# Minibinder substitutions against thioredoxin

Target, thioredoxin: MREILNRGEARESPPVDYPNQPVDLSDAEFDEFVNRHPLVVVDFWAEWCAPCRFMSPVVKELAAELAGKVVFGKLNVDLNPETAARFGIMSIPTFIVFKDGRPVDSIIGAMPKHRFKSLITQYLS

Starting minibinder: GEARRRYRRLIRRLRYLLRRLELTELERRQVRRLIRIFSEAVEEGEEMTGRMRFIVAVARVLFREVIRRARQ

In silico complex, binder last:
């Protein structure tokens, strides 16, 4: 039997759907995903893109390190050209930062983890 | 070659958009960038592989969206 007195004091964890790994996205679910979380970074990539493959472990590491603060998505541009075109993606890797569902930054190209992390964490306020 | 002819055709279609249709500022930038990319591909003799197939796909989506809006 649940005690009614412990309701207001037991709020200790964020919502359950805070991913700690990059989430694979498609054109269909893109908008729902970027609107579901306050700060989302989407990695636009393709299999033929060698710099994208080098950034993949960086994104994975940061998804774990920034869990609860930043959510990471991955969008394969060969499979999902609609979203790539919508955001004017013409080189990859490109990372678009969404704050409260709105695009606020585009980070183009591969770079060291510490620089990439710095560019993203500035949006945490 | 055949890739070069395809890129030239895409450049002509992109220039048509700039001259004949009302484009947003974002669309104008995208079209100009695509023209530059395809023009460089013609000059360099780039094959229709990975990167270029992706760029062509982006251009085709843009064509569709601009033409669709122009009918409205």
């Amino acid at each position: 039997m649940r005690e009614i007195l412990n309701r207001g004091e037991a709020r200790e964890s964020p919502p359950v759907d805070y991913p700690n790994q990059p989430v694979d996205l498609s054109d269909a679910e893109f908008d729902e995903f970027v609107n579901r979380h306050p700060l989302v970074v989407v990695d636009f990539w393709a299999e033929w893109c060698a710099p994208c493959r080098f950034m993949s472990p960086v994104v994975k590491e940061l998804a774990a390190e920034l869990a609860g603060k930043v959510v990471f998505g991955k969008l394969n541009v060969d499979l999902n050209p609609e979203t790539a075109a919508r955001f004017g993606i013409m080189s990859i890797p490109t990372f678009i930062v969404f704050k409260d569902g709105r695009p606020v930054d585009s980070i183009i190209g591969a770079m060291p983890k510490h620089r990439f992390k710095s560019l993203i964490t500035q949006y945490l306020s | 070659g055949e890739a070069r002819r395809r890129y030239r055709r895409l450049i002509r279609r992109l220039r048509y958009l700039l001259r004949r249709l009302e484009l947003t500022e974002l669309e104008r930038r995208q079209v100009r960038r695509l023209i530059r990319i395809f023009s460089e591909a013609v000059e360099e003799g780039e094959e229709m592989t990975g990167r270029m197939r992706f760029i062509v796909a982006v251009a085709r989506v843009l064509f569709r969206e601009v033409i669709r809006r122009a009918r409205q």

All structures here were modeled, and every binding effect is a prediction rather than a measurement.

## R to V at position 51, I to Q at position 55

In helix 3 of the starting design, the first template, R51 lay against target W48 and I55 against target M90. With both replaced, binding was expected to fall sharply. No reliable complex emerged. Shortening one side chain and making the other polar may have uncovered both hydrophobic target residues.

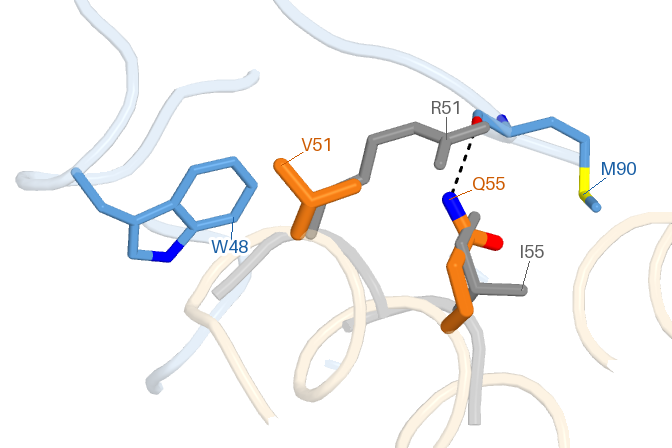
Positions 51 (R to V) and 55 (I to Q) near W48 and M90, with old side chains gray, new ones orange and target residues blue. Here and below, any dashes link polar atoms that lie close in one sampled model; the discussion ignores those that don't recur across predictions.

## R to E at position 33, G to A at position 50

R33, in helix 2, rested on target M90, while G50 grazed target W48. This pair matched the template in predicted binding. E33 only brushed M90 and A50 settled against W48, changes that were either minor or offsetting.

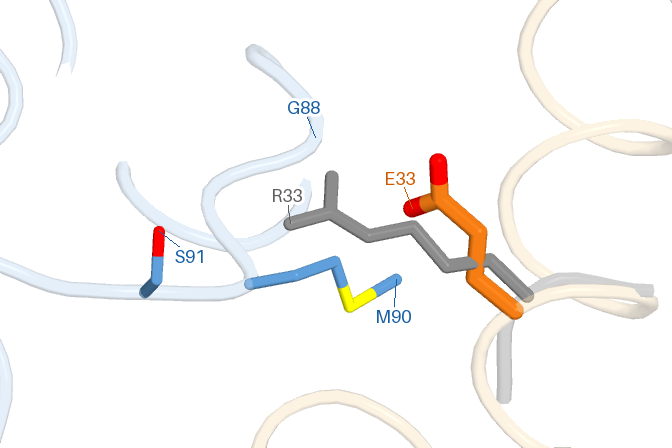
R to E at position 33, with target G88, M90 and S91.

## F to M at position 54, I to A at position 55

F54 sat among target W48, V77, I89 and M90, with I55 also on M90. Predicted binding was judged worse than the template's. M54 lost I89 but reached S91 and I92, and A55 lost steady contact. Both substitutions removed hydrophobic bulk, a plausible cause.

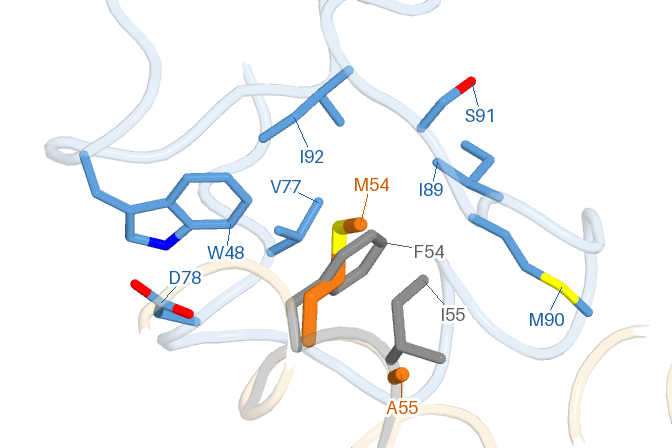
F to M at 54 and I to A at 55, near target W48, V77, I89 and M90.

## V to F at position 58, V to A at position 61

V58 touched target A85, and V61 spanned the helical target residues P81, E82 and A85. The variant showed far poorer predicted binding and had no dependable pose. The ring may have crowded the target helix, or alanine may have left a gap.

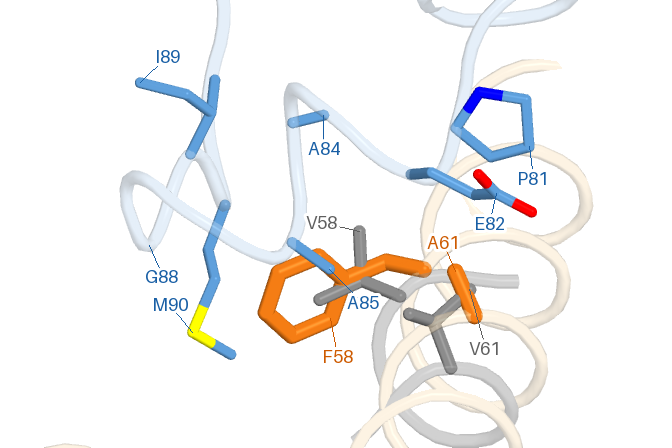
V to F at 58 and V to A at 61, near target P81, E82 and A85.

## V to L at position 58, R to H at position 64

V58 lay on target A85, and R64 formed a salt bridge with target E82. This variant was modeled as a weaker binder than the template. L58 added A84 and M90, but the shorter, mostly neutral H64 lost the bridge, which may have outweighed the extra packing.

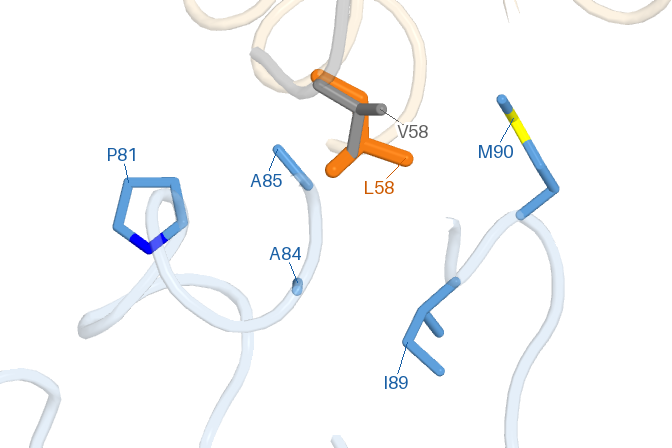
V to L at position 58, with target A84, A85 and M90.

## R to N at position 33, V to I at position 61

R33 contacted target M90, and V61 covered target P81, E82 and A85. The prediction was essentially no effect on binding. N33 made no lasting contact, I61 kept all three partners, and binder F54 gained A84. The arginine again appeared dispensable.

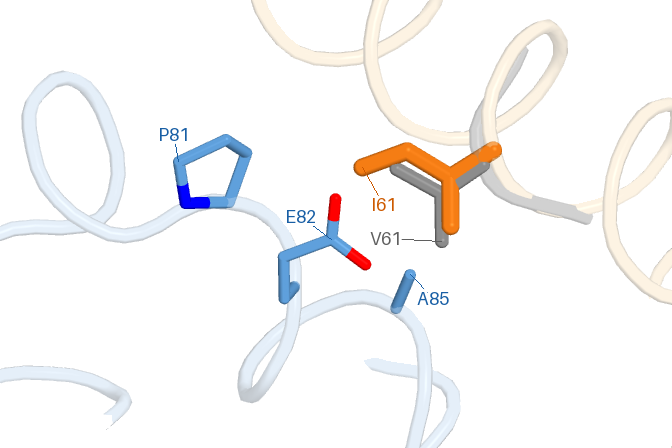
V to I at position 61, with target P81, E82 and A85.

## R to Q at position 33, L to N at position 34

Both original residues leaned on target M90. Binding was expected to decrease relative to the template. Q33 held that contact, but N34 scarcely reached M90, and binder Q30 and I55 lost it. Since position 33 had tolerated other changes, the likelier cause was polar asparagine beside the methionine.

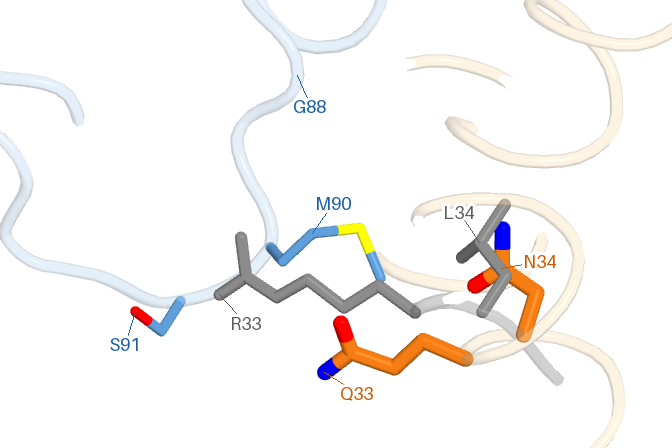
R to Q at 33 and L to N at 34, near target M90.

## L to V at position 34, F to W at position 54

L34 met target M90, as did F54, which also touched W48, V77 and I89. The pair underperformed the template by a wide predicted margin. V34 kept M90 and W54 added A84, S91 and I92. Binder A57 gained P81, but V61 lost it, and Q30 lost its packing on G88 and M90. The larger ring may have shifted the binder, though valine could have contributed.

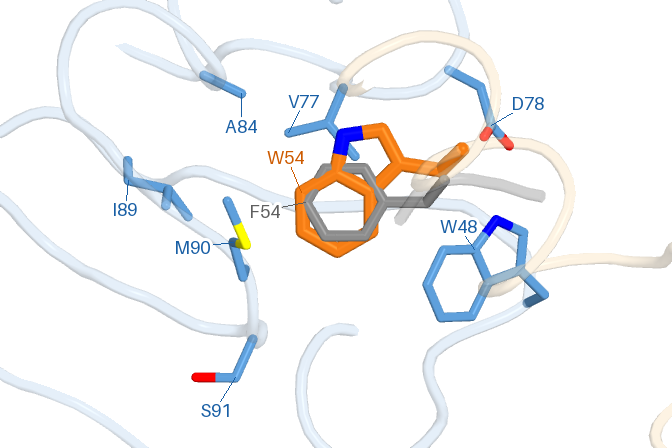
F to W at position 54, among target W48, V77, A84, I89 and M90.

## E to W at position 65

E65, in helix 3, sat close to the like charge of target E82. Predicted binding was judged better, and this variant became the template. W65 lay against target A85 and R86, probably both relieving repulsion and burying more surface.

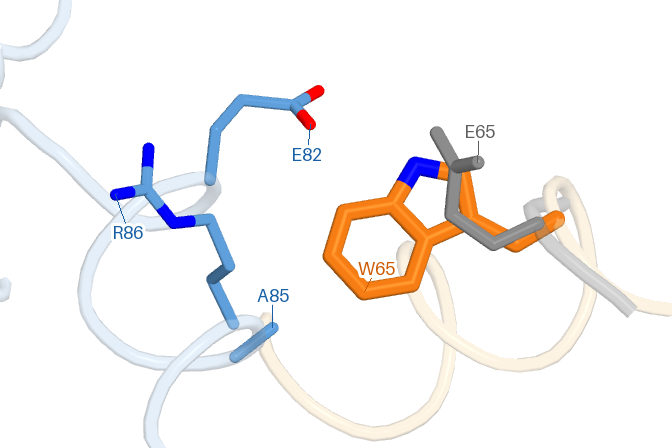
E to W at position 65, with target E82, A85 and R86.

## R to A at position 71

R71, near the binder's C-terminus, had no stable target contact. The variant showed about the same predicted binding. A71 also stayed clear of the target, consistent with a position outside the interface.

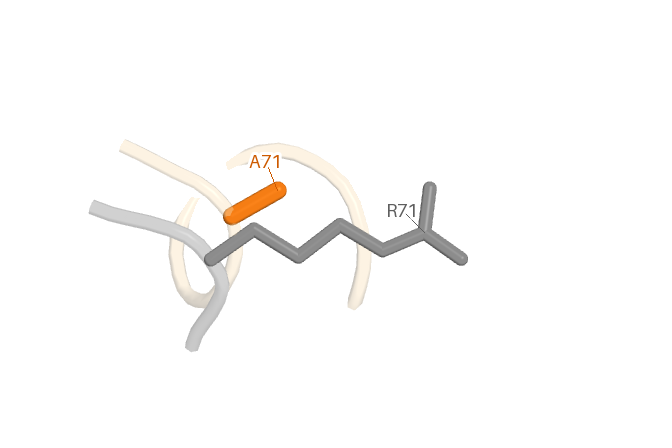
R to A at position 71, with no target residue close enough to draw.

## V to A at position 31, I to L at position 55

V31 had no regular target partner, while I55 touched M90. The variant was modeled as the stronger binder and became the template. A31 stayed off the target and L55 kept M90, while binder F54 gained A84 and Q30 lost M90. Leucine may have fitted better and suits helices, but its effect was not isolated.

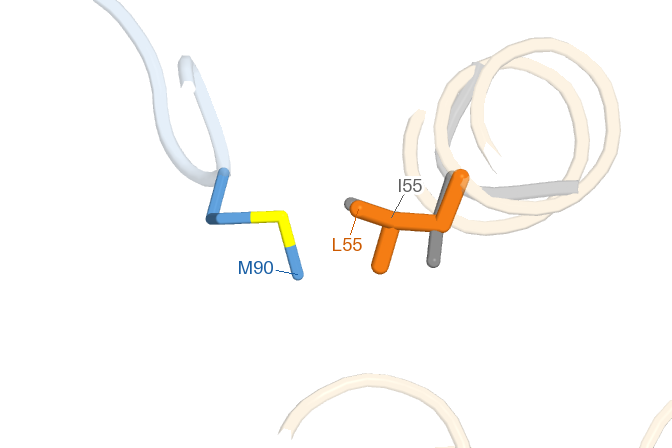
I to L at position 55, with target M90.

## L to D at position 26

L26, in helix 2, skimmed target A85, R86 and G88. The prediction was reduced binding. D26 had no steady partner, although binder Q30 regained M90. Even light nonpolar cover at this edge may have been useful.

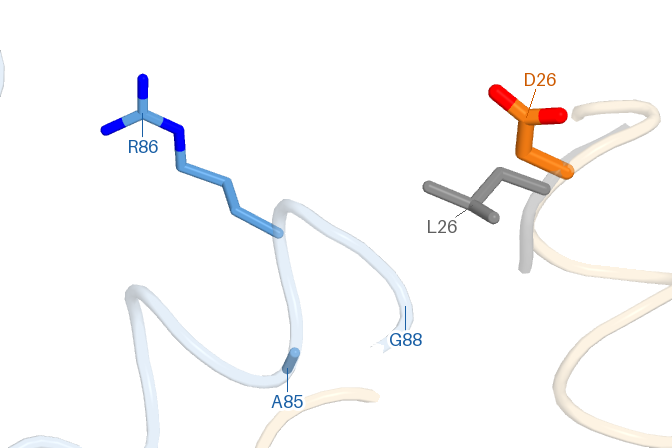
L to D at position 26, with target A85, R86 and G88.

## E to P at position 22

E22 lay in a binder loop without lasting target contact. Binding was expected to stay level with the template. P22 made no contact either, and the loop apparently accommodated its rigid ring.

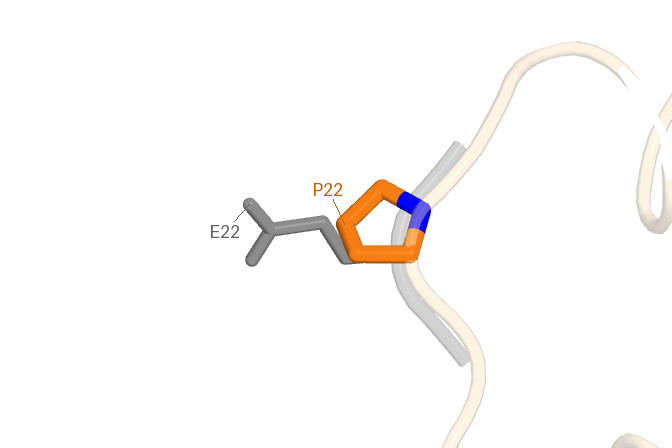
E to P at position 22, with no target residue within drawing range.

## F to P at position 54

F54 now touched target W48, V77, A84, I89 and M90. In predicted binding, the substitution fell far short of the template. No trustworthy pose was found. Proline removed the aromatic ring and probably disrupted helix 3 as well.

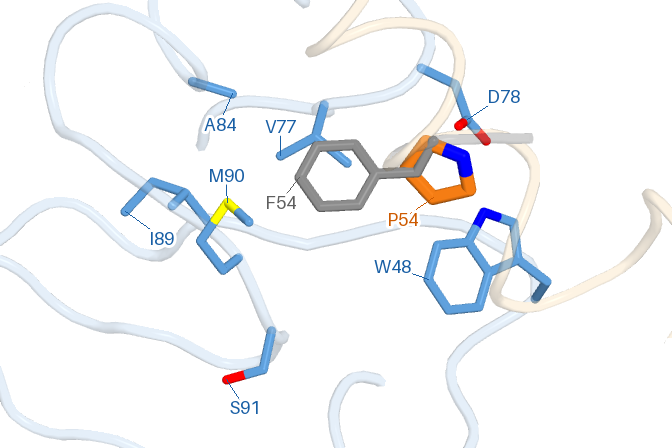
F to P at position 54, laid onto the earlier design's pose, near target W48, V77, A84, I89 and M90.

## A to G at position 57, R to E at position 68

A57 grazed target P81, and R68 had no consistent partner. Predicted binding was judged worse. Contacts at both positions were unchanged, but binder F54 lost A84. Glycine may have loosened helix 3, or the added negative charge may have been unfavorable near target E82.

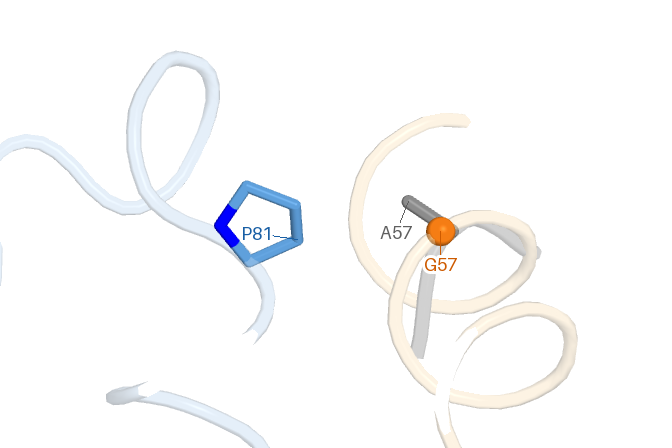
A to G at position 57, with target P81.

## E to A at position 2, V to A at position 66

Neither E2, in helix 1, nor V66, in helix 3, steadily touched the target. The variant showed better predicted binding and became the template. Neither alanine engaged the target, so contacts did not explain the gain.

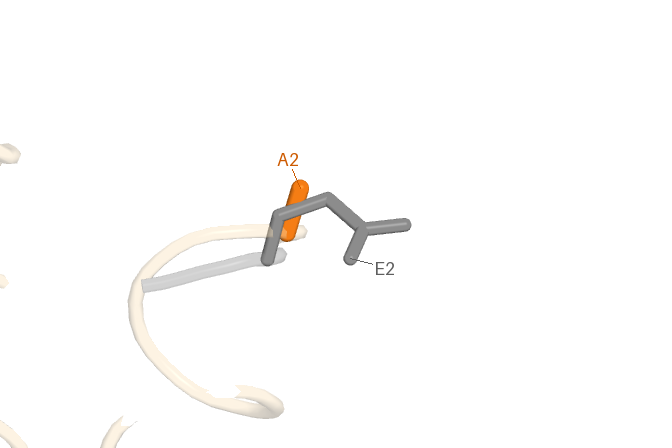
E to A at position 2, with no target residue near enough to show.

## L to F at position 34, I to P at position 37

L34 rested on target M90, which I37 now only brushed. The variant was modeled as a much weaker binder, with no credible pose. Proline could have kinked helix 2, or phenylalanine could have crowded M90.

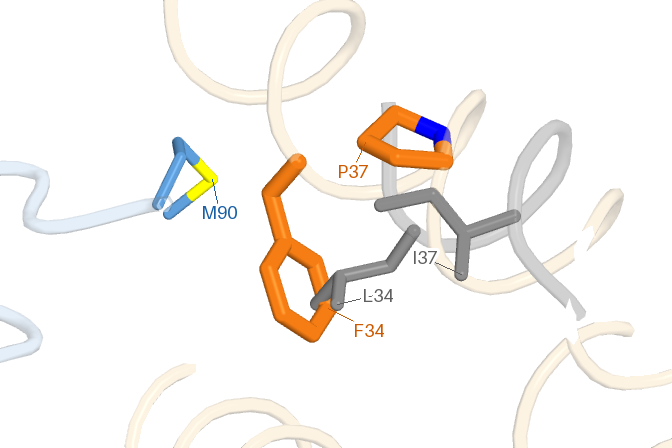
L to F at 34 and I to P at 37, with target M90.

## Q to M at position 30

Q30 hydrogen-bonded to the backbone of target A85 and lay against G88. The prediction was no clear change in binding, so the template stood. M30 lost the bond but touched A85, G88 and M90, apparently an even trade.

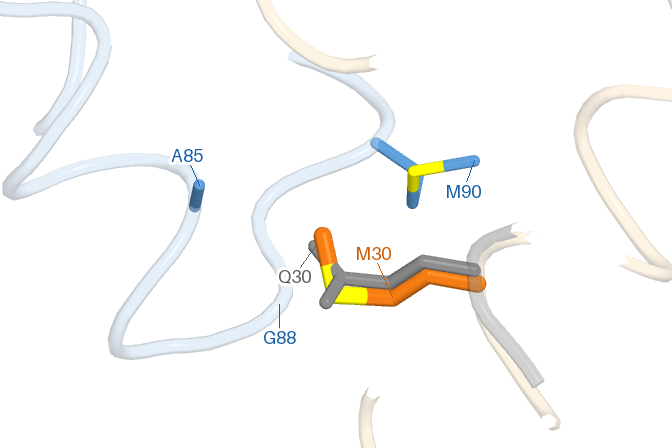
Q to M at position 30, with target A85, G88 and M90.

## The final design

The best design carried A2, A31, L55, W65 and A66. Its interface was modeled with confidence, and its predicted binding far exceeded the starting design's.

Final sequence: GAARRRYRRLIRRLRYLLRRLELTELERRQARRLIRIFSEAVEEGEEMTGRMRFLVAVARVLFRWAIRRARQ

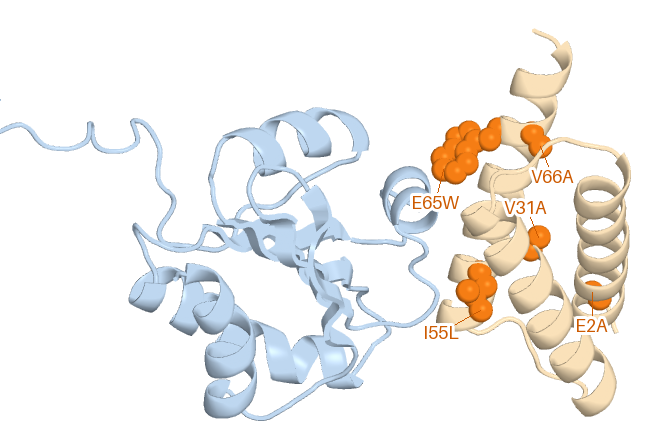
The final complex, with the target pale blue, the binder pale orange and side chains changed from the start as orange spheres.

## What thioredoxin wants from a binder

The predictions favored hydrophobic cover over target W48, V77, I89 and M90. Binder F54 was central, and every variant replacing it lost ground. L34 and L55 lay on M90 and R51 on W48, although these positions were only varied in pairs.

Along the target helix, the predictions favored compact nonpolar residues at binder positions 57, 58 and 61, arginine at 64 for target E82, and tryptophan at 65 against A85 and R86. At the edge, leucine was preferred to aspartate at 26, position 30 accepted glutamine or methionine, and position 33 appeared permissive.

The modeled losses argued against negative charge beside target E82, polar residues at binder positions 34 and 55, and proline or glycine within the contacting helices. Extra bulk at 54 or 58 also accompanied losses, even when it added contacts.